# Reshaping a nanobody against a methyltransferase

Our target is a methyltransferase, or possibly one domain of it: MHLPEYERLITALAERVAPGGVLVLSDAVDLTSDRTPDSPYTSVMRAMWRGLRSTIGTDVSWVPSYPHLLRGAGLGPVAAEIHVPPLQPGSPISRFWADTWERSRQAMVATGLVDDAAVDAAVRYLGSDACAALSAGMLTVWGWKPEEDPAVGS

Our starting nanobody is: QVQLQESGGGLVQAGGSLRLSCAASGNTDDILVMGWYRQAPGKEREFVAGIVRETNIHYADSVKGRFTISRDNAKNTVYLQMNSLKPEDTAVYYCAVILRGFGVVRNSYDYWGQGTQVTVSS

The two are predicted to dock like this:
């Protein structure tokens, strides 16, 4: 999905928010995989992002534009946060990635960047003491809808 | 699943104060937004106040300066301190939450409480 399509989608979503309500968008943003030494984790993350683009057409590189898009749709105030958890054996984020890779395995392998063995090795890596990196983050963006509409002066 | 329970409502004279609480239980780790809405008889439910985390706060114009929302994430509880109450603040007050998560798109609240009555007499 290209930027103009995101603008239309977010505008449509904003129109459905009740006056005084809030629009919340949460999605992945990977600021760390390319800044971390190569590992079983970084290899499968590249494959996962490539496979996601190929199957649903979403390019996570647009996610950082969400605050701008919310303001453009008339929402305000707009704010954002990024949560970047450490990868740790047995942690919720490690389980989340293992589950996500299992659901995306076919698309990941289809990229040619990893095979099934590489995905399995990455899952084992997440459970090992060698696992010592920051995860891809979750960007959460929100914008409040003005209460005002044709009921002027309310 | 998240369950919400409001408390602290009651009858108060105009100019008085009340403090509402709403405790969240269940799968609370992903609660992002907590908010207060109210509904007077014969009227639609309207926004009162909302808070994201502990510091990003938004108020309806009608309550700015009189109401204060706050949140204790350790207790999964949101509060509404209502000062300088007016008869027009009479309503059932509801708390509601929005959850975060990967791929989450929310333009309405995910869970709502049962409500607590606030009555402000002249």
């Amino acid at each position: 999905m290209h930027l103009p399509e995101y603008e239309r989608l977010i505008t449509a979503l904003a129109e459905r928010v009740a006056p005084g309500g809030v629009l919340v968008l949460s999605d992945a943003v990977d600021l760390t995989s390319d800044r971390t030494p190569d590992s079983p984790y970084t290899s499968v993350m590249r494959a996962m992002w490539r496979g996601l683009r190929s199957t649903i057409g979403t390019d996570v590189s647009w996610v950082p534009s969400y605050p701008h898009l919310l303001r453009g749709a008339g929402l305000g105030p707009v704010a954002a946060e990024i949560h970047v958890p450490p990868l740790q054996p047995g942690s919720p984020i490690s389980r989340f990635w293992a589950d996500t890779w299992e659901r995306s395995r076919q698309a990941m392998v289809a990229t040619g960047l990893v095979d099934d063995a590489a995905v399995d090795a990455a899952v084992r890596y997440l459970g090992s003491d060698a696992c010592a990196a920051l995860s891809a983050g979750m960007l959460t963006v929100w914008g409040w809808k003005p209460e005002e509409d044709p009921a002027v002066g309310s | 699943q998240v369950q919400l329970q409001e408390s602290g409502g009651g009858l108060v004279q105009a100019g008085g104060s009340l403090r509402l609480s709403c405790a969240a239980s269940g799968n609370t780790d992903d609660i992002l937004v907590m908010g207060w809405y109210r509904q007077a008889p014969g009227k639609e439910r309207e926004f009162v106040a909302g808070i994201v985390r502990e510091t990003n706060i938004h108020y309806a114009d009608s309550v700015k300066g009189r109401f204060t929302i706050s949140r204790d994430n350790a207790k999964n509880t949101v509060y509404l301190q209502m000062n300088s109450l007016k008869p027009e603040d009479t309503a059932v007050y509801y708390c509601a939450v929005i959850l975060r998560g990967f791929g989450v798109v929310r333009n309405s609240y995910d869970y709502w409480g049962q409500g607590t009555q606030v009555t402000v007499s002249s």

The site is a largely hydrophobic stretch of β-sheet bordered by helices. The nanobody's CDR3 loop pairs with the target strand carrying Val24 and Ser26, while CDR1, CDR2 and the framework cover target Trp142 and Trp144. Target Glu81 offers a negative charge nearby.

Residues are numbered sequentially along each chain, without an antibody numbering scheme. Every structure and every shift in binding here is computed, not measured. We compare each mutant with the current lead, beginning with the starting nanobody.

## 1. Gly50Met/Arg100Val/Val104Ser/Tyr109Val

Binder Arg100 forms a salt bridge with target Glu81 and leans on Met138, while binder Val104 shares a backbone hydrogen bond with target Ser26. Gly50 and Tyr109 only graze the target. This mutant is predicted to bind worse.

Met50 reaches target Val22 and Trp144, and Ser104 keeps the backbone bond. But Val100 trades the salt bridge for contact with target Thr140, and binder Leu32 and Ile98 each lose some packing. Those losses may outweigh the gains.

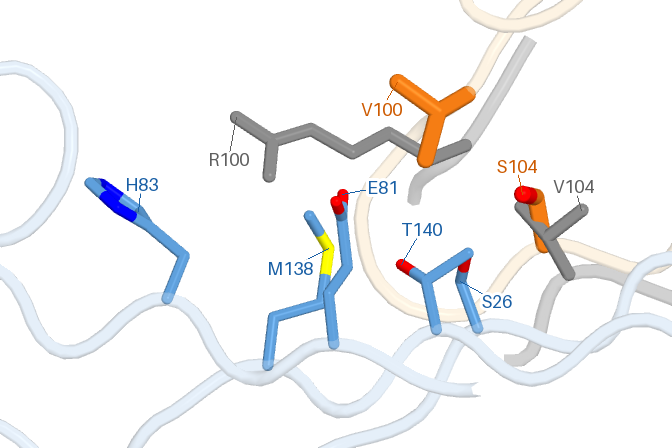
Arg100Val and Val104Ser near target Ser26, Glu81 and Met138, with old side chains in gray, new ones in orange and target residues in blue. Each close-up shows one of several predicted models, with close polar atoms joined by dashes; the text follows the consensus of the predictions, so the two can differ.

## 2. Gly50Lys/Ile51Leu/Gly101Lys/Gly103Glu

In CDR2, Gly50 and Ile51 skim target Trp144. In CDR3, Gly101 lies near target Ser26 and Gly103 bonds to that serine's backbone. Predicted affinity decreases sharply.

The mutant has no reliable bound arrangement to inspect. Long, charged side chains may be hard to fit where glycines stood, though we cannot single out a change.

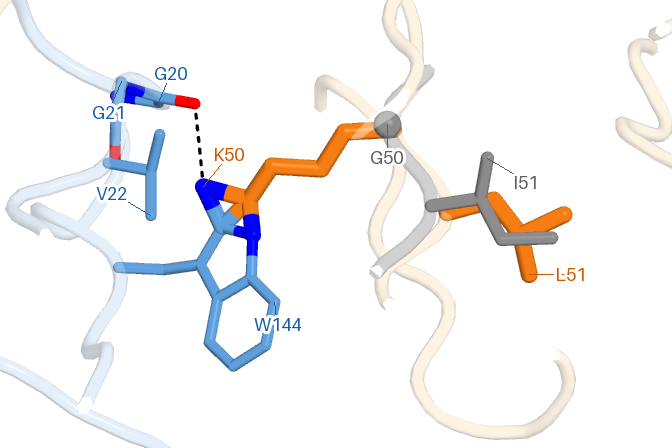
Gly50Lys and Ile51Leu beside target Val22 and Trp144.

## 3. Glu54Val/Thr55Ser/Val104Ile/Asn107Gly

Binder Glu54 and Thr55 make no lasting contact, Val104 pairs with target Ser26, and Asn107 brushes the target patch around Leu13 and Val17. The combination is computed to be unfavorable.

Ile104 retains the backbone bond and Gly107 remains peripheral. The cost seems indirect: binder Arg100 loses its bridge to target Glu81, and binder Phe102 parts from target Phe96.

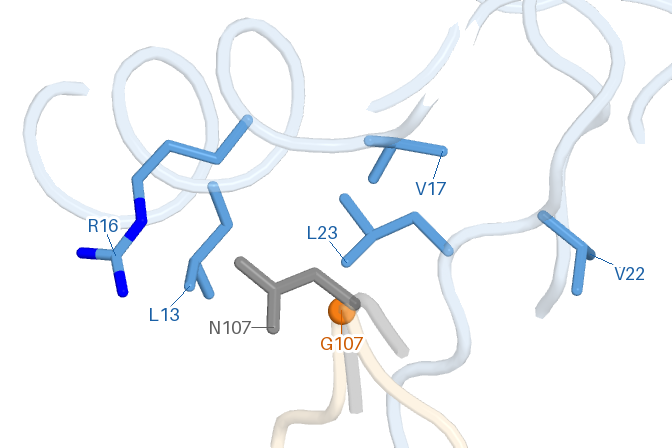
Asn107Gly with target Leu13, Arg16 and Val17.

## 4. Phe102Met/Arg106Asn

Binder Phe102 nestles among target Ala28, Ile93, Phe96 and Met138, and binder Arg106 pairs its backbone with target Val24. Replacing both is expected to reduce affinity.

Met102 merely grazes target Ser26, Asn106 disengages, and binder Val104 loses its backbone bond. CDR3 probably suffers from giving up a hydrophobic anchor and strand pairing together.

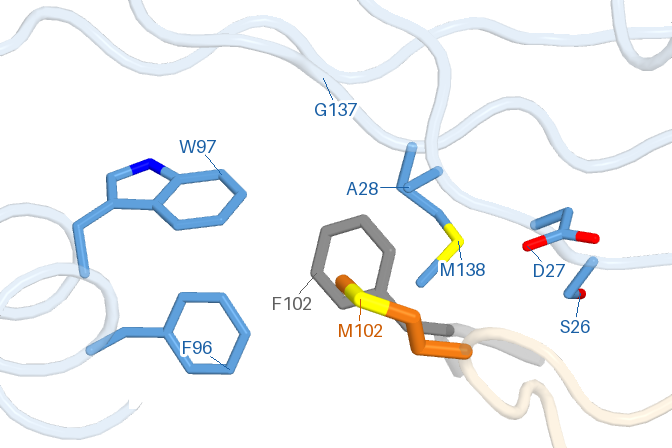
Phe102Met near target Ser26, Ala28, Phe96 and Met138.

## 5. Leu32Val/Val52Asn/Arg100Gly/Gly101Thr

Binder Leu32 rests against target Val24, Thr140 and Trp142, and binder Val52 shares that tryptophan. In CDR3, Arg100 bridges to target Glu81 and Gly101 makes only light contact. The mutant is predicted to bind worse.

Asn52 stays on the tryptophan, but Val32 hardly reaches it and Gly100 cannot form a salt bridge. Shortening these two side chains likely costs more than the new packing by binder Val33 and Asn56 returns.

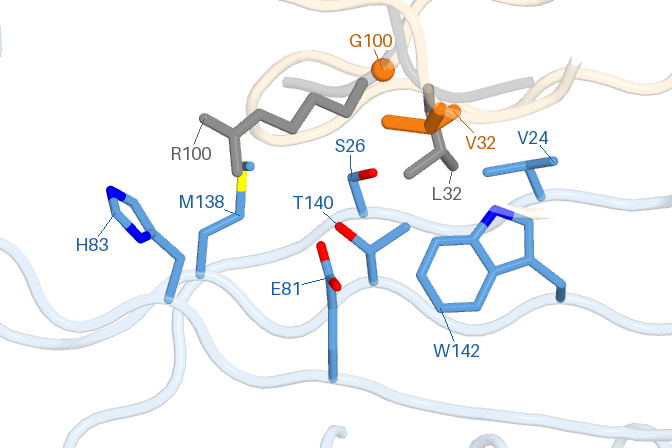
Leu32Val and Arg100Gly with target Val24, Glu81, Thr140 and Trp142.

## 6. Ile51Pro

Binder Ile51 has just a glancing contact with target Trp144. This single change is computed to be strongly unfavorable.

No convincing complex emerges, which so small a contact cannot explain. Proline removes a backbone hydrogen-bond donor and restricts the chain, so it may distort the strand that supports CDR2.

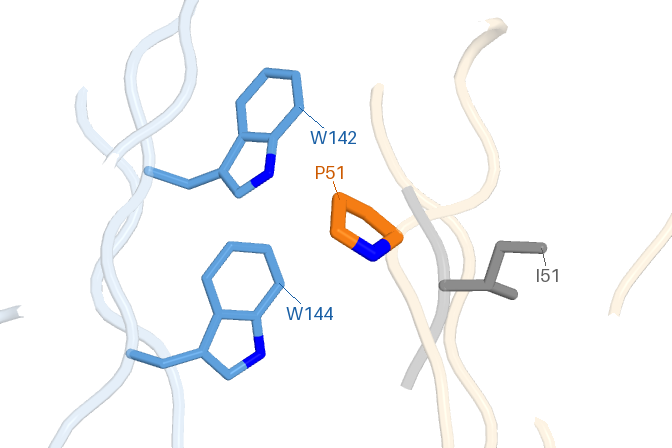
Ile51Pro near target Trp142 and Trp144.

## 7. Ile51Phe/Phe102Arg/Gly103Val/Tyr109Lys

Binder Phe102 occupies the hydrophobic patch at target Phe96 and Met138, and Gly103 pairs with target Ser26. The binder's Ile51 and Tyr109 touch only lightly. Predicted affinity decreases greatly.

The nanobody can no longer be placed with confidence. A charge in the nonpolar patch and a disturbed CDR2 base are both plausible causes.

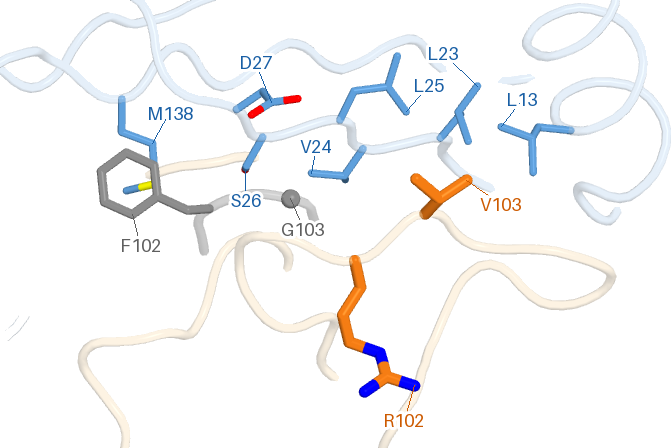
Phe102Arg and Gly103Val, overlaid on the earlier design's pose, near target Leu25, Ser26 and Met138.

## 8. Asn56Tyr

In CDR2, Asn56 lies against target Trp142 and hydrogen-bonds to it. The change is expected to enhance affinity.

Tyr56 gives up that bond but covers both Trp142 and Ala79 of the target. Elsewhere, binder Val33 meets target Trp144, binder His58 meets target Pro77, and framework Tyr37 bonds to the backbone of target Gly20. A broad aromatic ring apparently suits this nonpolar surface better than a small amide. We carry Asn56Tyr forward in the current lead.

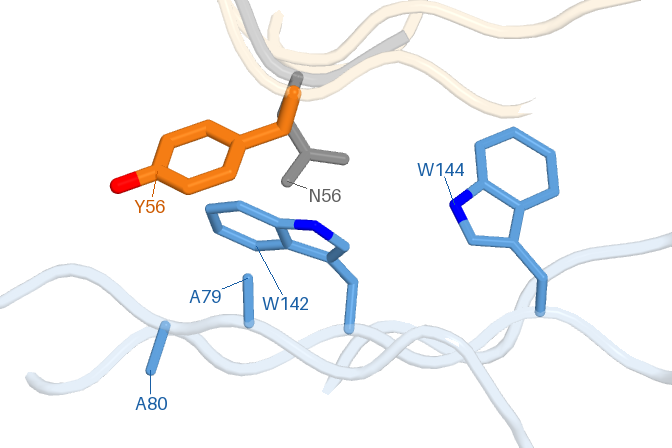
Asn56Tyr beside target Ala79, Trp142 and Trp144.

## 9. Tyr56Lys/Tyr109Arg

In the current lead, Tyr56 covers target Ala79 and Trp142, and Tyr109 rests on target Val22. This mutant is predicted to bind much worse.

Lys56 keeps only the tryptophan, Arg109 has no stable partner, and the nanobody shifts, losing contacts made by its Val33, Tyr37 and Val104. Flexible, charged side chains seem poor substitutes for rings on these hydrophobic surfaces.

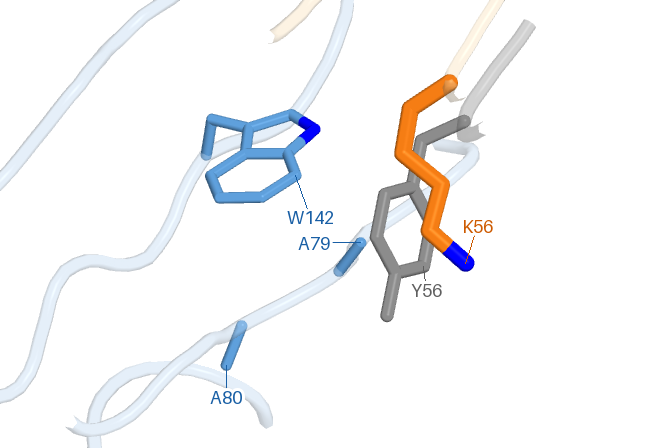
Tyr56Lys with target Ala79, Ala80 and Trp142.

## 10. Gly103Ala

Gly103 of the current lead only brushes target Ser26. With alanine, predicted affinity is essentially unchanged.

Ala103 makes the same faint contact. Binder Phe47 gains target Glu147, while binder Phe102 loses target Ala28. There seems to be room for a methyl group, but little for it to grip. The current lead stands.

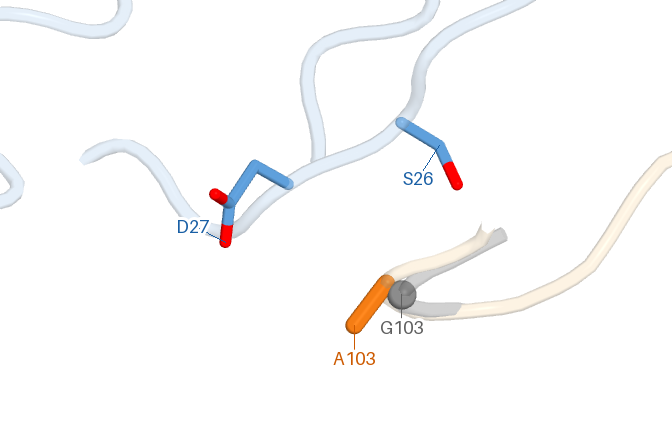
Gly103Ala next to target Ser26 and Asp27.

## 11. Arg106Glu

Binder Arg106 holds target Val24 through a backbone hydrogen bond. Reversing its charge is expected to reduce affinity.

Glu106 comes away, and its CDR3 neighbors Phe102, Val104 and Val105 lose their hold on target Ala28, Ser26 and Leu13, respectively. This suggests that a side chain can help position a loop even when its residue binds through the backbone.

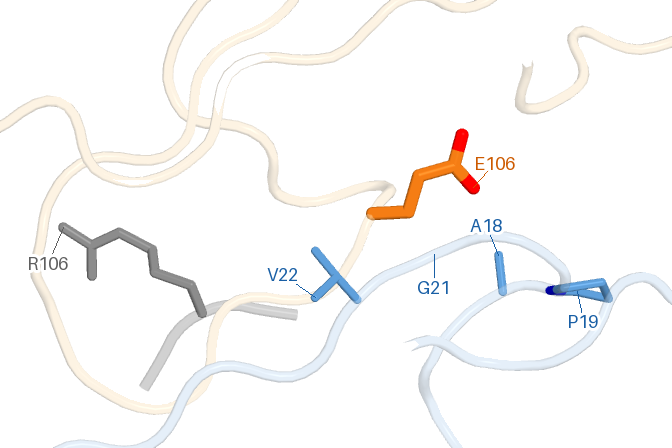
Arg106Glu, with the old binder overlaid on the new pose, near target Ala18, Pro19 and Val22.

## 12. Leu32Val/Arg100His/Val104Glu/Arg106Tyr

Binder Leu32 sits on target Val24 and Trp142, and binder Arg100 now only skims target Glu81 and Thr140. Val104 and Arg106 pair with the target strand. Together, the changes are computed to be unfavorable.

His100 meets target Ser26 and Glu104 keeps its backbone bond, but Val32 and Tyr106 make only weak contact, and binder Gly101 loses a hydrogen bond. Looser packing and pairing are the likely cost.

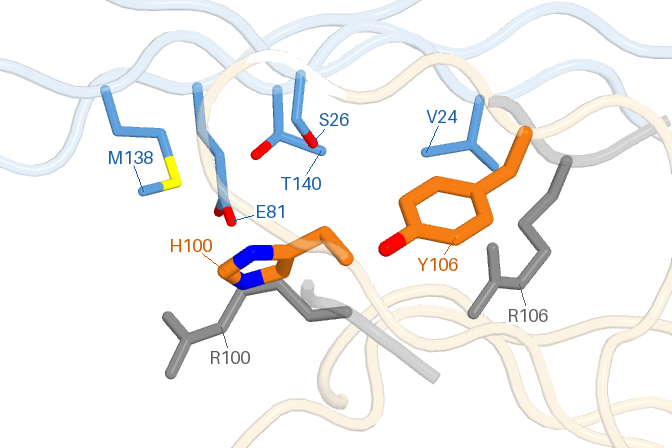
Arg106Tyr and Arg100His with target Val24, Ser26 and Glu81.

## 13. Leu32Gly/Gly50Leu/Arg53Lys/Phe102Tyr

The binder's Leu32 and Phe102 supply hydrophobic contacts, its Arg53 bridges to target Glu81, and its Gly50 lies near target Trp144. Predicted affinity decreases steeply.

There is no trustworthy model of this complex. The changes at 53 and 102 are chemically conservative, so stripping Leu32 and crowding position 50 are reasonable suspects, but neither is isolated.

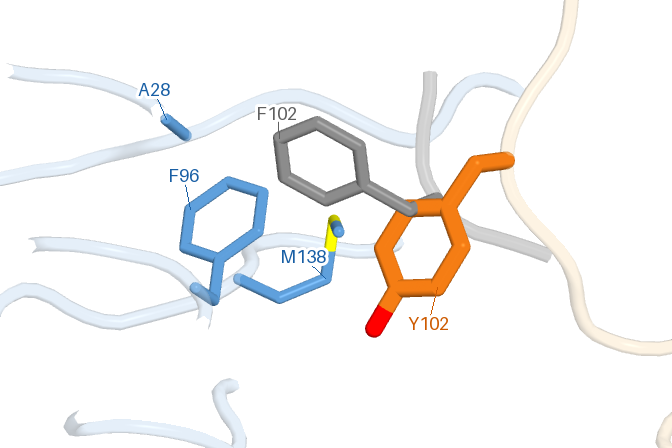
Phe102Tyr, overlaid on the earlier design's pose, among target Ala28, Phe96 and Met138.

## 14. Gly101Leu/Asn107Thr

The backbone of binder Gly101 bonds to target Ser26, and binder Asn107 contacts target Val17. This mutant is predicted to bind better.

Leu101 loses that bond and only grazes the serine, while Thr107 spreads its contact across target Leu13, Arg16 and Val17. Threonine's branched, partly nonpolar side chain probably fits this helix better, although the leucine could also help shape the loop. Both changes join the current lead.

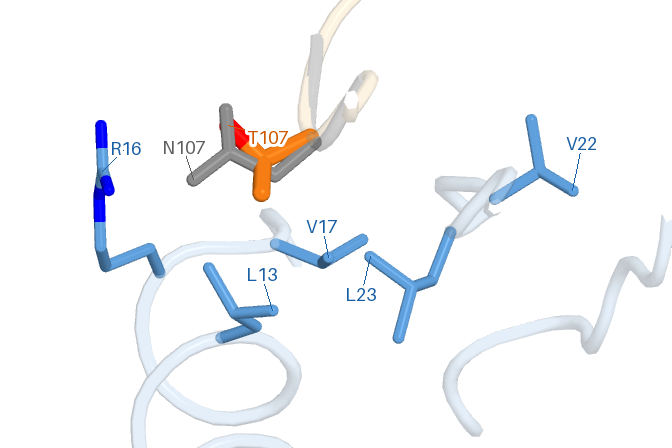
Asn107Thr near target Leu13, Arg16 and Val17.

## 15. Gly50Leu/Arg100Ile/Gly103Tyr/Arg106Leu

In the current lead, Arg100 bridges to target Glu81, Gly103 and Arg106 pair with target Ser26 and Val24, and Gly50 skims target Trp144. The set is expected to reduce affinity severely.

No dependable binding mode remains. Crowding at binder position 50 and the loss of Arg106 would both fit earlier results, though we have no contacts to confirm either.

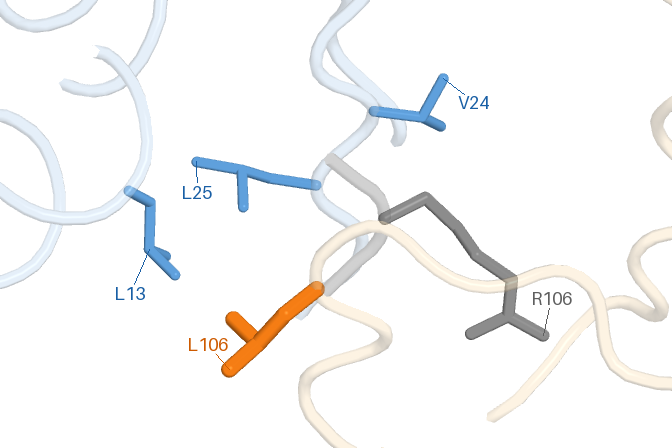
Arg106Leu with target Leu13, Val24 and Leu25.

## 16. Gly50Arg/Val105Glu

Binder Val105 tucks against target Leu13 and Leu25, and binder Gly50 sits by target Trp144. This pair is computed to be highly unfavorable.

Arg50 reaches the tryptophan, but framework Phe47 loses both that ring and target Gly20. Glu105 retains only target Leu25. Despite new contacts from binder Ile98 and Arg100, the arginine may displace useful packing while the glutamate puts a charge against leucine.

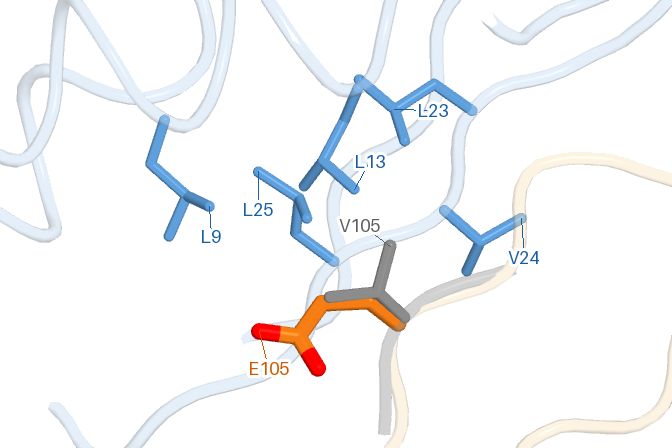
Val105Glu near target Leu9, Leu13, Leu23 and Leu25.

## 17. Arg106Pro

Binder Arg106 now both lies against target Val24 and bonds to its backbone. The proline mutant is predicted to bind far worse.

Pro106 makes no persistent contact, and the binder's Leu32, Tyr37 and Val105 also lose interactions. With no amide hydrogen and a constrained backbone, proline probably breaks the strand pairing and unsettles the wider interface.

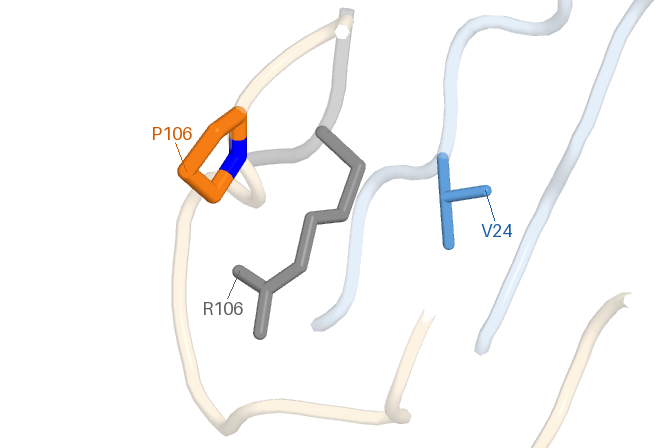
Arg106Pro beside target Val24.

## 18. His58Asn/Gly103Leu/Val105Asn/Thr107Val

Binder His58 contacts target Pro77 and Trp144. In CDR3, Gly103 pairs with target Ser26, Val105 touches target Leu13 and Leu25, and Thr107 lies along the target helix. Predicted affinity increases.

Leu103 keeps a hydrogen bond to the serine and extends onto target Asp27, Ala28, Phe96 and Met138. Asn105 stays on target Leu25 and adds a bond to the Ser26 backbone. Asn58 and Val107 retain their predecessors' partners, while binder Arg100 loses its salt bridge. The leucine's packing and the new hydrogen bond may explain the gain, but we cannot divide the credit. All four changes are kept.

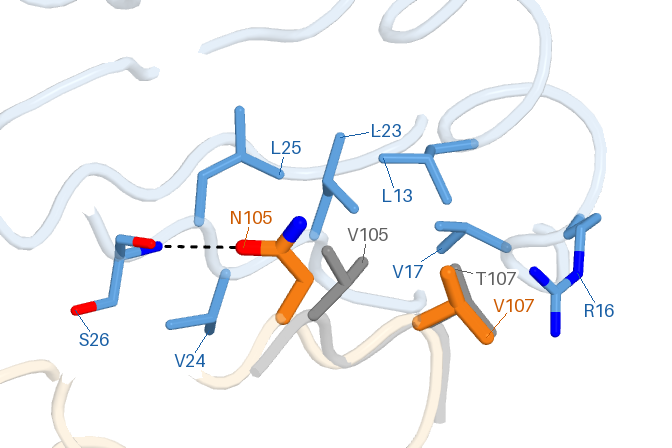
Thr107Val and Val105Asn with target Leu13, Val17, Leu25 and Ser26.

## The resulting design

Our best design is mutant 18: QVQLQESGGGLVQAGGSLRLSCAASGNTDDILVMGWYRQAPGKEREFVAGIVRETYINYADSVKGRFTISRDNAKNTVYLQMNSLKPEDTAVYYCAVILRLFLVNRVSYDYWGQGTQVTVSS

It carries Asn56Tyr/His58Asn/Gly101Leu/Gly103Leu/Val105Asn/Asn107Val. Its interface is modelled with confidence, and it is predicted to bind far better than the starting nanobody.

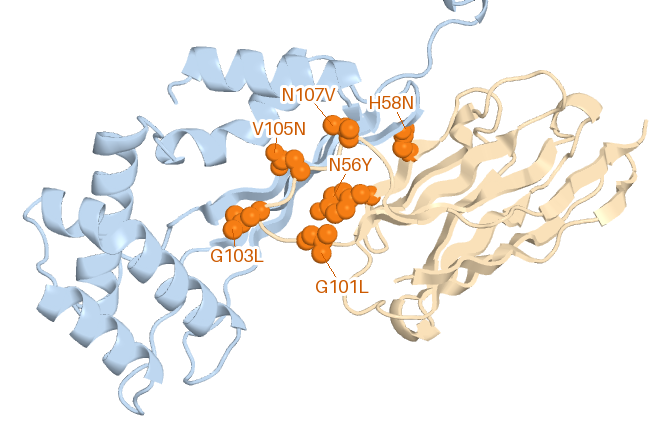
The final complex, with the target in pale blue, the binder in pale orange and side chains that differ from the start as orange spheres.

## What this target wants

The predictions favor a CDR3 paired with the target strand at Val24 and Ser26, with nonpolar side chains on either side. In the binder, that means keeping Arg106 and Phe102, with Leu103 reaching target Phe96 and Met138 and a small branched residue at 107 against the helix. Position 105 accepts valine, or an asparagine that bonds to the target backbone. The evidence for the new residues at 103, 105 and 107 comes from combined changes.

Around the target's two tryptophans, the predictions favor broad hydrophobic coverage from binder Leu32, Phe47 and an aromatic Tyr56, the only gain traced to a single change. Binder Arg53 supplies the salt bridge to target Glu81, while the bridge from Arg100 appears dispensable.

They argue against proline at binder position 51 or 106, and against glutamate at 106. With less certainty, since these changes never come alone, they also disfavor enlarging Gly50, shortening Leu32, and placing charges at 56, 102, 105 or 109, where the binder faces nonpolar surface.